Binder design against a Fis family sigma54-specific transcriptional regulator

The target, all or part of this two-component regulator from Erythrobacteraceae: MPEIRQPTVAIVEDDEILAFMLDETCKSAGCRVIGRVGNARDALRLLHNASPDFLILDFALDGKQDGLNVLEAVKETSPEMFTILVTGWDLNDIAGRIDGIQPDQILRKPVMPHVLIDLIEKSFAAKQDRRDQEEGLIGVR

The starting design, a 92-residue minibinder: SEEEIRELRKKVKHKKFKVKESIRNLKTYKEIFDAKLEAAANGEIPPSIGGYNPPTPAVLKLYTYLLGKHKKRIPFFIAKYYRLAAKLKAAE

Co-folded model of the target and the binder:
Amino acid sequence: MPEIRQPTVAIVEDDEILAFMLDETCKSAGCRVIGRVGNARDALRLLHNASPDFLILDFALDGKQDGLNVLEAVKETSPEMFTILVTGWDLNDIAGRIDGIQPDQILRKPVMPHVLIDLIEKSFAAKQDRRDQEEGLIGVR
Amino acid sequence: SEEEIRELRKKVKHKKFKVKESIRNLKTYKEIFDAKLEAAANGEIPPSIGGYNPPTPAVLKLYTYLLGKHKKRIPFFIAKYYRLAAKLKAAE
């Protein structure tokens, strides 16, 4: 019998305090962290070579490029990846900038570890249920 | 030069924002930590916050880490802000 697969996470955050917290929080949620990078270029390189279940992405990377470039690329090439946008910005200020490119979830800074754990656990459980239903439909032969 | 002054203004504004953000983070993590410490002192299980599961001991360690790191970071950010502001004033 196949066992429940460990969820995988990529983290894109240039603040080392937040990046460490996200890493430890995701591990506490049962995830394997496949990569932790601090800029959009390294994020795109990482995601070209891997398809995590979750992407945690800071909106304001390095102040020059925001995370929308990464989000846009992911939504185009890997639309089933669960995207969590983390922001210290006012949500009204970013709403117009993400109007055409919607993350699956938005978390305001400060990120609360127990909130992120609950989000990951619920979101991955829902993903597994959908996949099990699809296999049941296909397995009628 | 005008370009150097413009860049200094951006740096001053950005550091001021980081100071404010760090202070907000410290206040938030302190409130959560104090509430959980009080519940533990009363022999209570911390209540769910916003319908979320209560923090585990590992997660409580993360709140302690966050509180400590932000508390240490704020004086350095404030000092950097004043150094940048002084540079800008001298250039103007």

The site on the target combines nonpolar residues, including Ile17, Phe20, Met21, Pro110, Met112, Pro113 and Val115, with His114 and acidic residues such as Asp15, Glu24 and Asp118. The binder meets it with two helices and the loop between them. Nothing here is measured: structures and binding outcomes alike are computed predictions. Each trial makes a replacement in the template, meaning the best binder so far, and is compared with it.

Q: In trial 1, what happens to binding with K36Q?

A: Predicted binding improves, and the replacement joins the template. Neither lysine nor glutamine at this position in helix 1 stays in touch with the target. A positive charge is removed, but the contacts do not explain the gain.

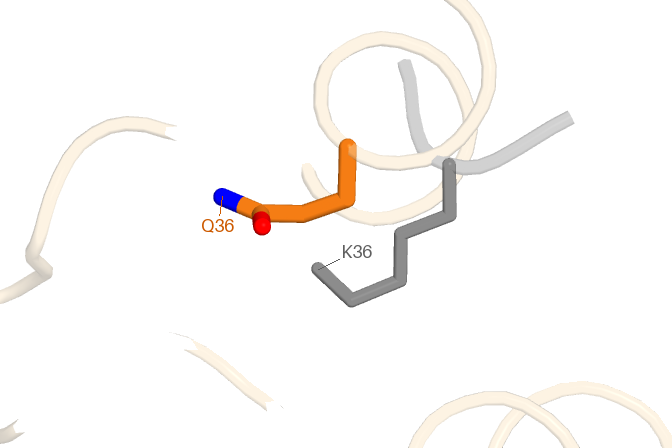
K36Q is shown with the old side chain gray and the new one orange; target residues, blue in close-ups, are too distant to appear here. These views use one predicted model apiece and draw its polar contacts as dashes; the description keeps to bonds found in a majority of the models.

Q: In trial 2, does N53Y sacrifice binding strength?

A: Yes, predicted strength falls, so the template keeps Asn53. The backbone of this loop residue hydrogen-bonds to target Asp118, whereas tyrosine only grazes target His114. The bulkier side chain may disturb how the loop sits.

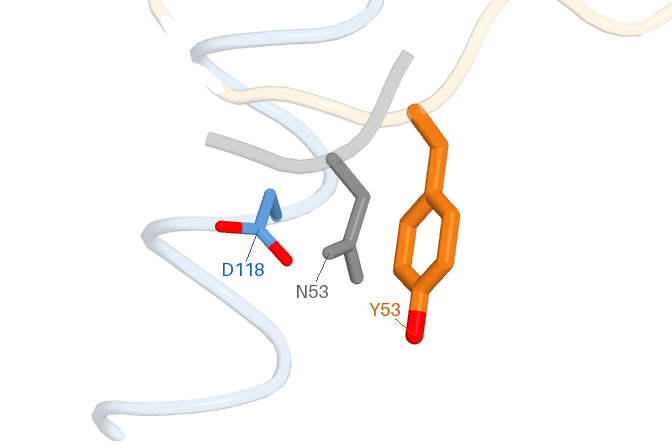
N53Y is shown beside target Asp118.

Q: In trial 3, does L66Y improve complementarity with the target?

A: No, modelled binding is much worse, and the leucine stays. In helix 2, Leu66 rests against target Met21 and Pro113. Tyrosine still meets Met21 and hydrogen-bonds to its backbone, but loses Pro113. Its ring may be too large for this nonpolar spot.

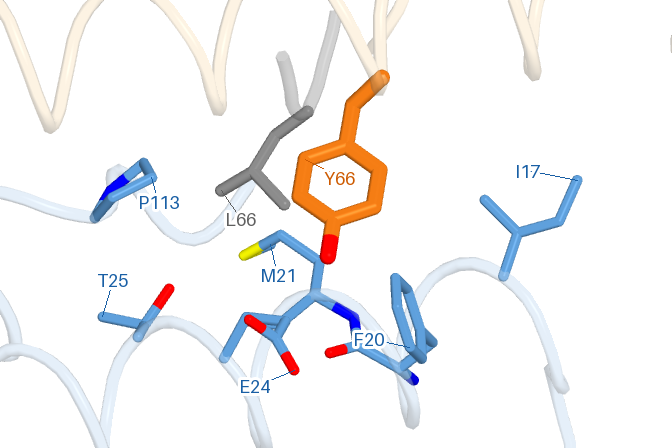
L66Y is shown among target Ile17, Phe20, Met21, Glu24, Thr25 and Pro113.

Q: In trial 4, does Y52F favour binding or disfavour it?

A: Neither, the prediction suggests, and the template is unchanged. Either ring at this loop position lies against target Val115 and Asp118, so the tyrosine hydroxyl seems dispensable in this template.

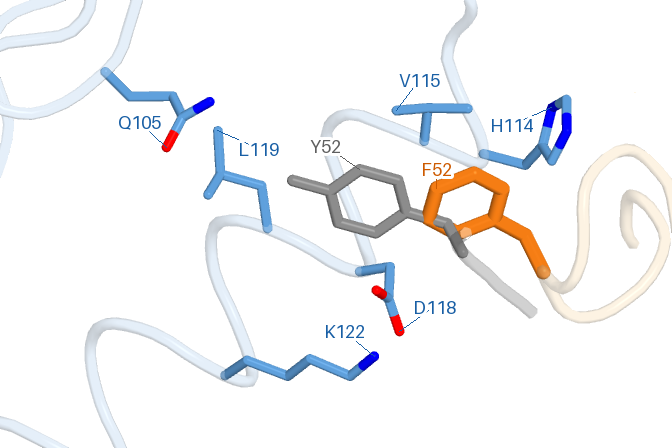
Y52F is shown with nearby target residues, including Val115, Asp118 and Leu119.

Q: In trial 5, is F33L likely to improve, impair or maintain binding?

A: It is predicted to improve binding, and is carried forward with K36Q. Neither side chain at this helix 1 position has a lasting contact with the target. Elsewhere, binder Asn25 loses touch with target Pro110, which leaves the benefit unexplained.

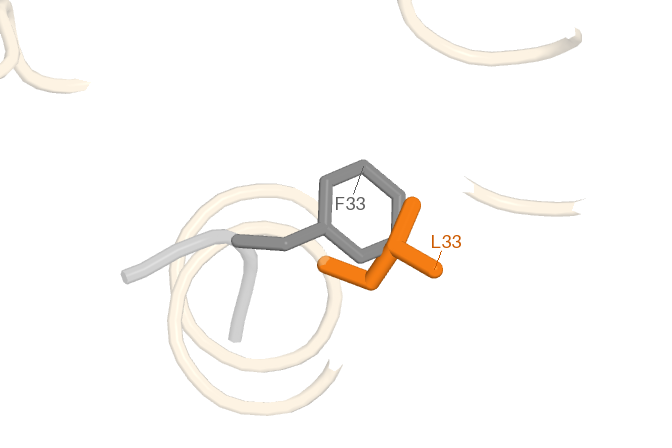
F33L is shown with no target residue near enough to draw.

Q: In trial 6, what happens to binding with N53M?

A: Predicted binding gets weaker, so Asn53 remains. In this template the loop asparagine only brushes target His114 and Asp118, and methionine retains just the light touch on His114. As with tyrosine earlier, losing Asp118 may be the cost, though so faint a contact is thin evidence.

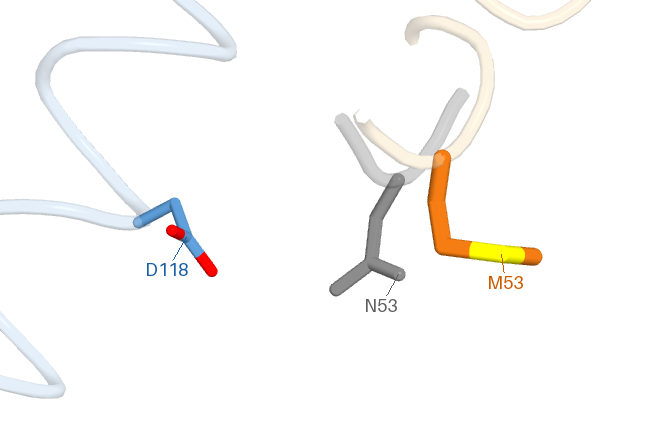
N53M is shown beside target Asp118.

Q: In trial 7, does V59L sacrifice binding strength?

A: Yes, predicted strength drops sharply, and the replacement is discarded. Val59 in helix 2 sits against target His114, while leucine also reaches Pro113. Other contacts rearrange: binder Thr28 gains target Met112 and binder Leu66 gains Pro113, but binder Tyr52 leaves target Val115 and Asp118 for His114. The longer side chain may push the loop out of place.

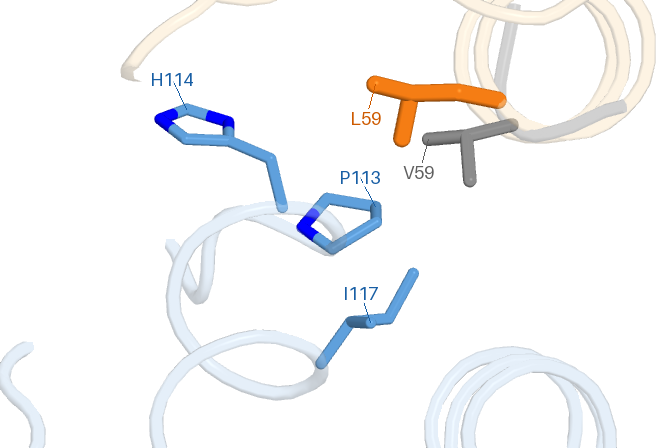
V59L is shown with target Pro113, His114 and Ile117.

Q: In trial 8, does K69S improve complementarity at the interface?

A: No, computed binding worsens, and Lys69 is retained. Both side chains touch target Ile17 from helix 2. Binder Asn25 and Tyr29 gain contact with target Pro110 as binder Arg24 loses it, and binder Leu66 gains target Pro113. Lysine may cover Ile17 better, or its charge may suit the acidic surroundings; the contacts do not settle this.

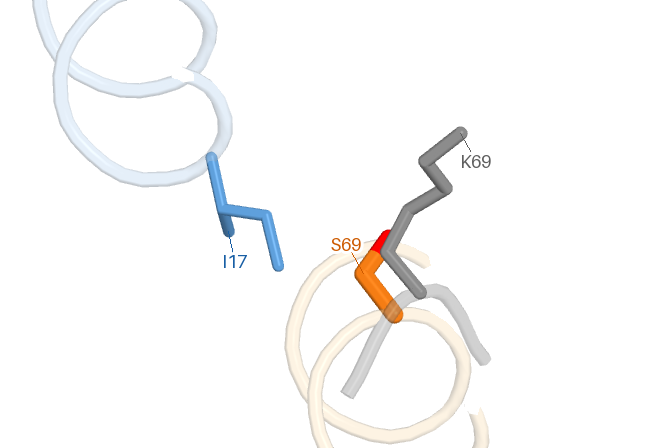
K69S is shown beside target Ile17.

Q: In trial 9, does K18Y favour binding or disfavour it?

A: It strongly disfavours predicted binding, so the template stands. Lys18 in helix 1 forms a salt bridge with target Asp15. Tyrosine instead leans on Asp15 and hydrogen-bonds to target Asp14. A neutral ring is probably a poor substitute for a positive charge beside these carboxylates.

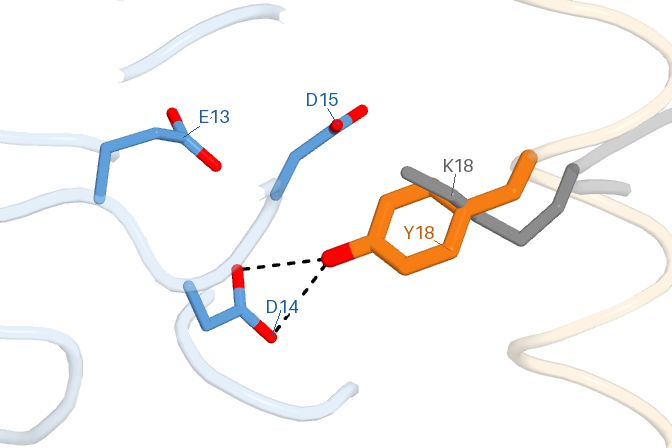
K18Y is shown with target Glu13, Asp14 and Asp15.

Q: In trial 10, is L62D likely to improve, impair or maintain binding?

A: It is expected to impair binding severely, and is not kept. Leu62 in helix 2 lies against target Glu24 and Pro113. The aspartate variant cannot be placed reliably on the target, so its contacts are unknown. Lost nonpolar packing and repulsion from Glu24 are both plausible.

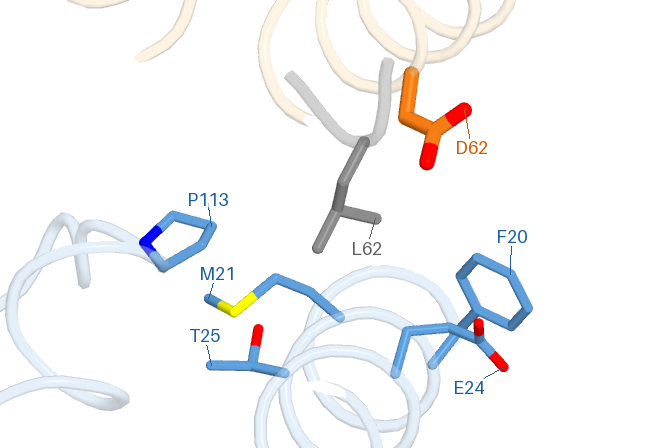
L62D is overlaid on the earlier design's pose, with target Phe20, Met21, Glu24, Thr25 and Pro113.

Q: In trial 11, what happens to binding with L62A?

A: Predicted binding gets far weaker, and Leu62 again stays. This variant also lacks a dependable binding arrangement. Since alanine is uncharged, repulsion alone cannot explain both results. This template seems to need a side chain long enough to reach target Glu24 and Pro113.

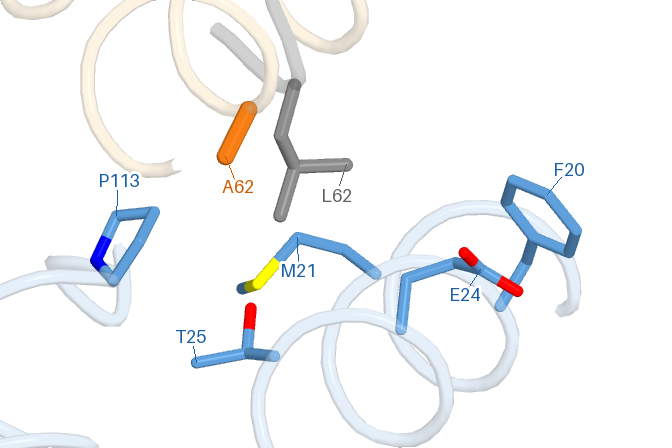
L62A is shown among target Phe20, Met21, Glu24, Thr25 and Pro113.

Q: In trial 12, does Y63Q sacrifice binding strength?

A: No, predicted strength improves greatly, and Y63Q enters the template. Both residues touch target Pro113 from helix 2, but where tyrosine hydrogen-bonds to target His114, glutamine bonds to that residue's backbone. The binder also shifts. Its His14 now meets target Leu61 and hydrogen-bonds to target Asp14 and the Asp62 backbone. Target Asp15 loses its salt bridge with binder Lys18 but escapes the like charge of binder Glu21, and binder Arg24 leaves target Pro110. The slimmer, more flexible glutamine may let the whole interface settle better.

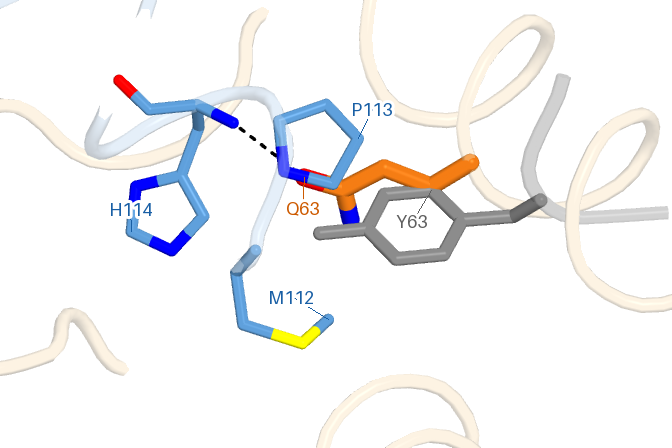
Y63Q is shown with target Met112, Pro113 and His114.

Q: In trial 13, does L62R improve complementarity with the target?

A: No, modelled binding is about the same, and the template holds. Since the shift, Leu62 only skims target Thr25, Ser28, Pro113 and Ile117. Arginine trades these contacts for a salt bridge with target Glu24. Its length and charge may compensate where aspartate and alanine could not, or the position may now matter less.

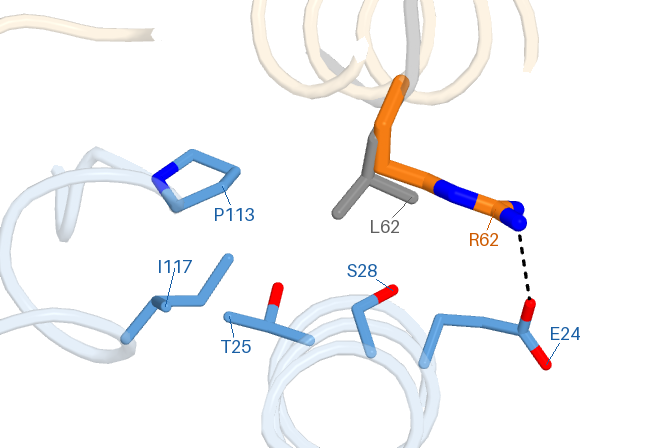
L62R is shown with target Glu24, Thr25, Ser28, Pro113 and Ile117.

Q: In trial 14, does N53Y favour or disfavour binding on the current template?

A: Neither, by prediction, so Asn53 stays. Both residues now make backbone hydrogen bonds to target His114 and Asp118. Tyrosine gives up the side-chain bond to Asp118 but reaches target Lys122, while binder Phe17 gains target Trp89. The surviving backbone bonds may explain why a replacement that was costly in trial 2 is tolerated here.

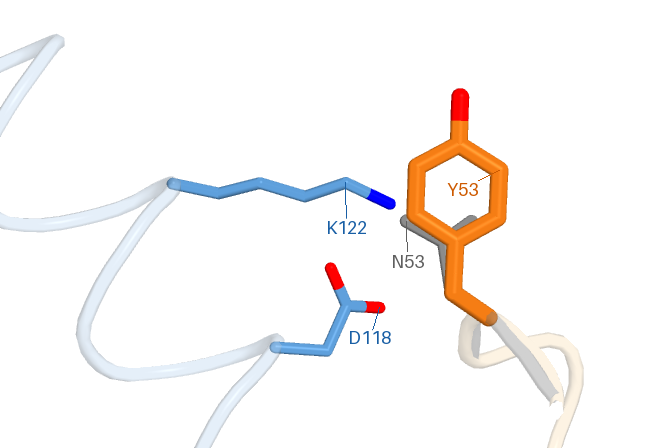
N53Y is shown with target Asp118 and Lys122.

Q: In trial 15, is P55T likely to improve, impair or maintain binding?

A: It is predicted to impair binding greatly, and is set aside. Pro55 in the loop rests on target His114, whereas threonine keeps no stable contact. Proline's ring probably supplies both a packing surface and stiffness in the loop.

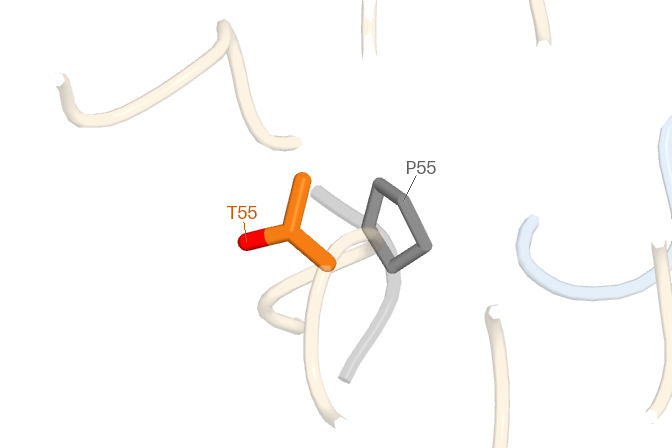
P55T is shown with the old binder overlaid on the new pose and no target residue near enough to draw.

Q: In trial 16, what happens to binding with H70M?

A: Very little; predicted binding is roughly unchanged, and His70 remains. Histidine and methionine in helix 2 both cover target Ile17 and Met21, suggesting that either offers enough bulk. Elsewhere, binder Ser22 gains a hydrogen bond to target Asp15, and binder Tyr29 loses Met21.

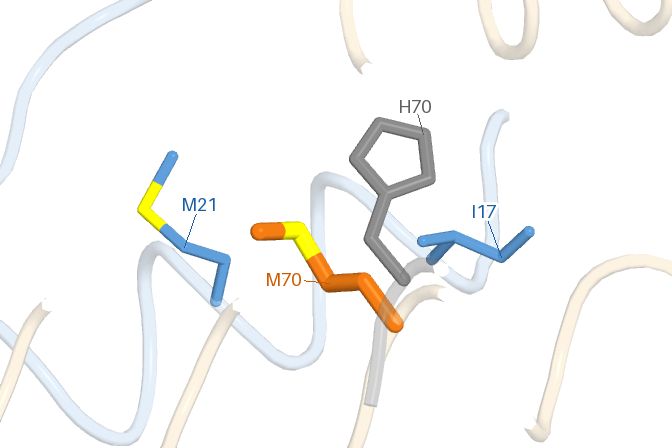
H70M is shown beside target Ile17 and Met21.

The best design overall comes from trial 12 and carries F33L, K36Q and Y63Q. Its interface is modelled with confidence, and its predicted binding is far better than the starting design's.

Its sequence: SEEEIRELRKKVKHKKFKVKESIRNLKTYKEILDAQLEAAANGEIPPSIGGYNPPTPAVLKLQTYLLGKHKKRIPFFIAKYYRLAAKLKAAE

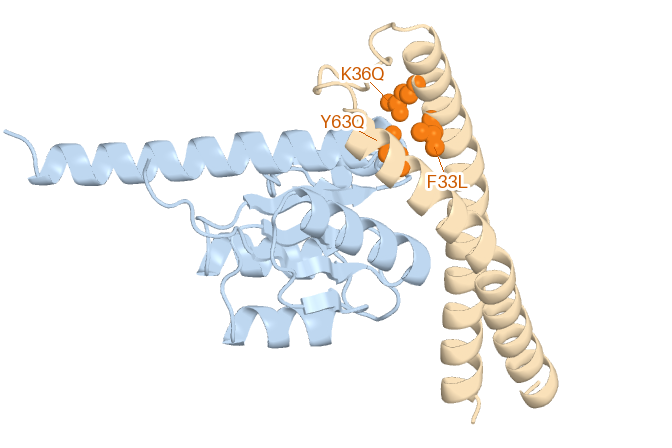
The final complex is shown with the target pale blue, the binder pale orange and the side chains that differ from the start as orange spheres.

The predictions favour a close fit around target Pro113 and His114: glutamine at binder position 63 to bond with the backbone, compact valine at 59 and proline at 55. They also favour leucine at 33, for unclear reasons, and glutamine at 36, which hydrogen-bonds to His114 in the final model. The loop does best when position 53 keeps its hold on target Asp118, as asparagine does in that model, while either tested aromatic ring serves at 52.

Facing target Ile17, Phe20 and Met21, the preferred binder residues are leucine at 66, lysine at 69 and either histidine or methionine at 70. The target's acidic patch favours lysine at binder position 18, which ends up paired with target Glu13, Asp14 and Asp58. The predictions argue against trading that charge for tyrosine, enlarging 59 or 66, shortening 69, replacing the loop proline with threonine or, at least before the binder shifts, putting a small or acidic side chain at 62.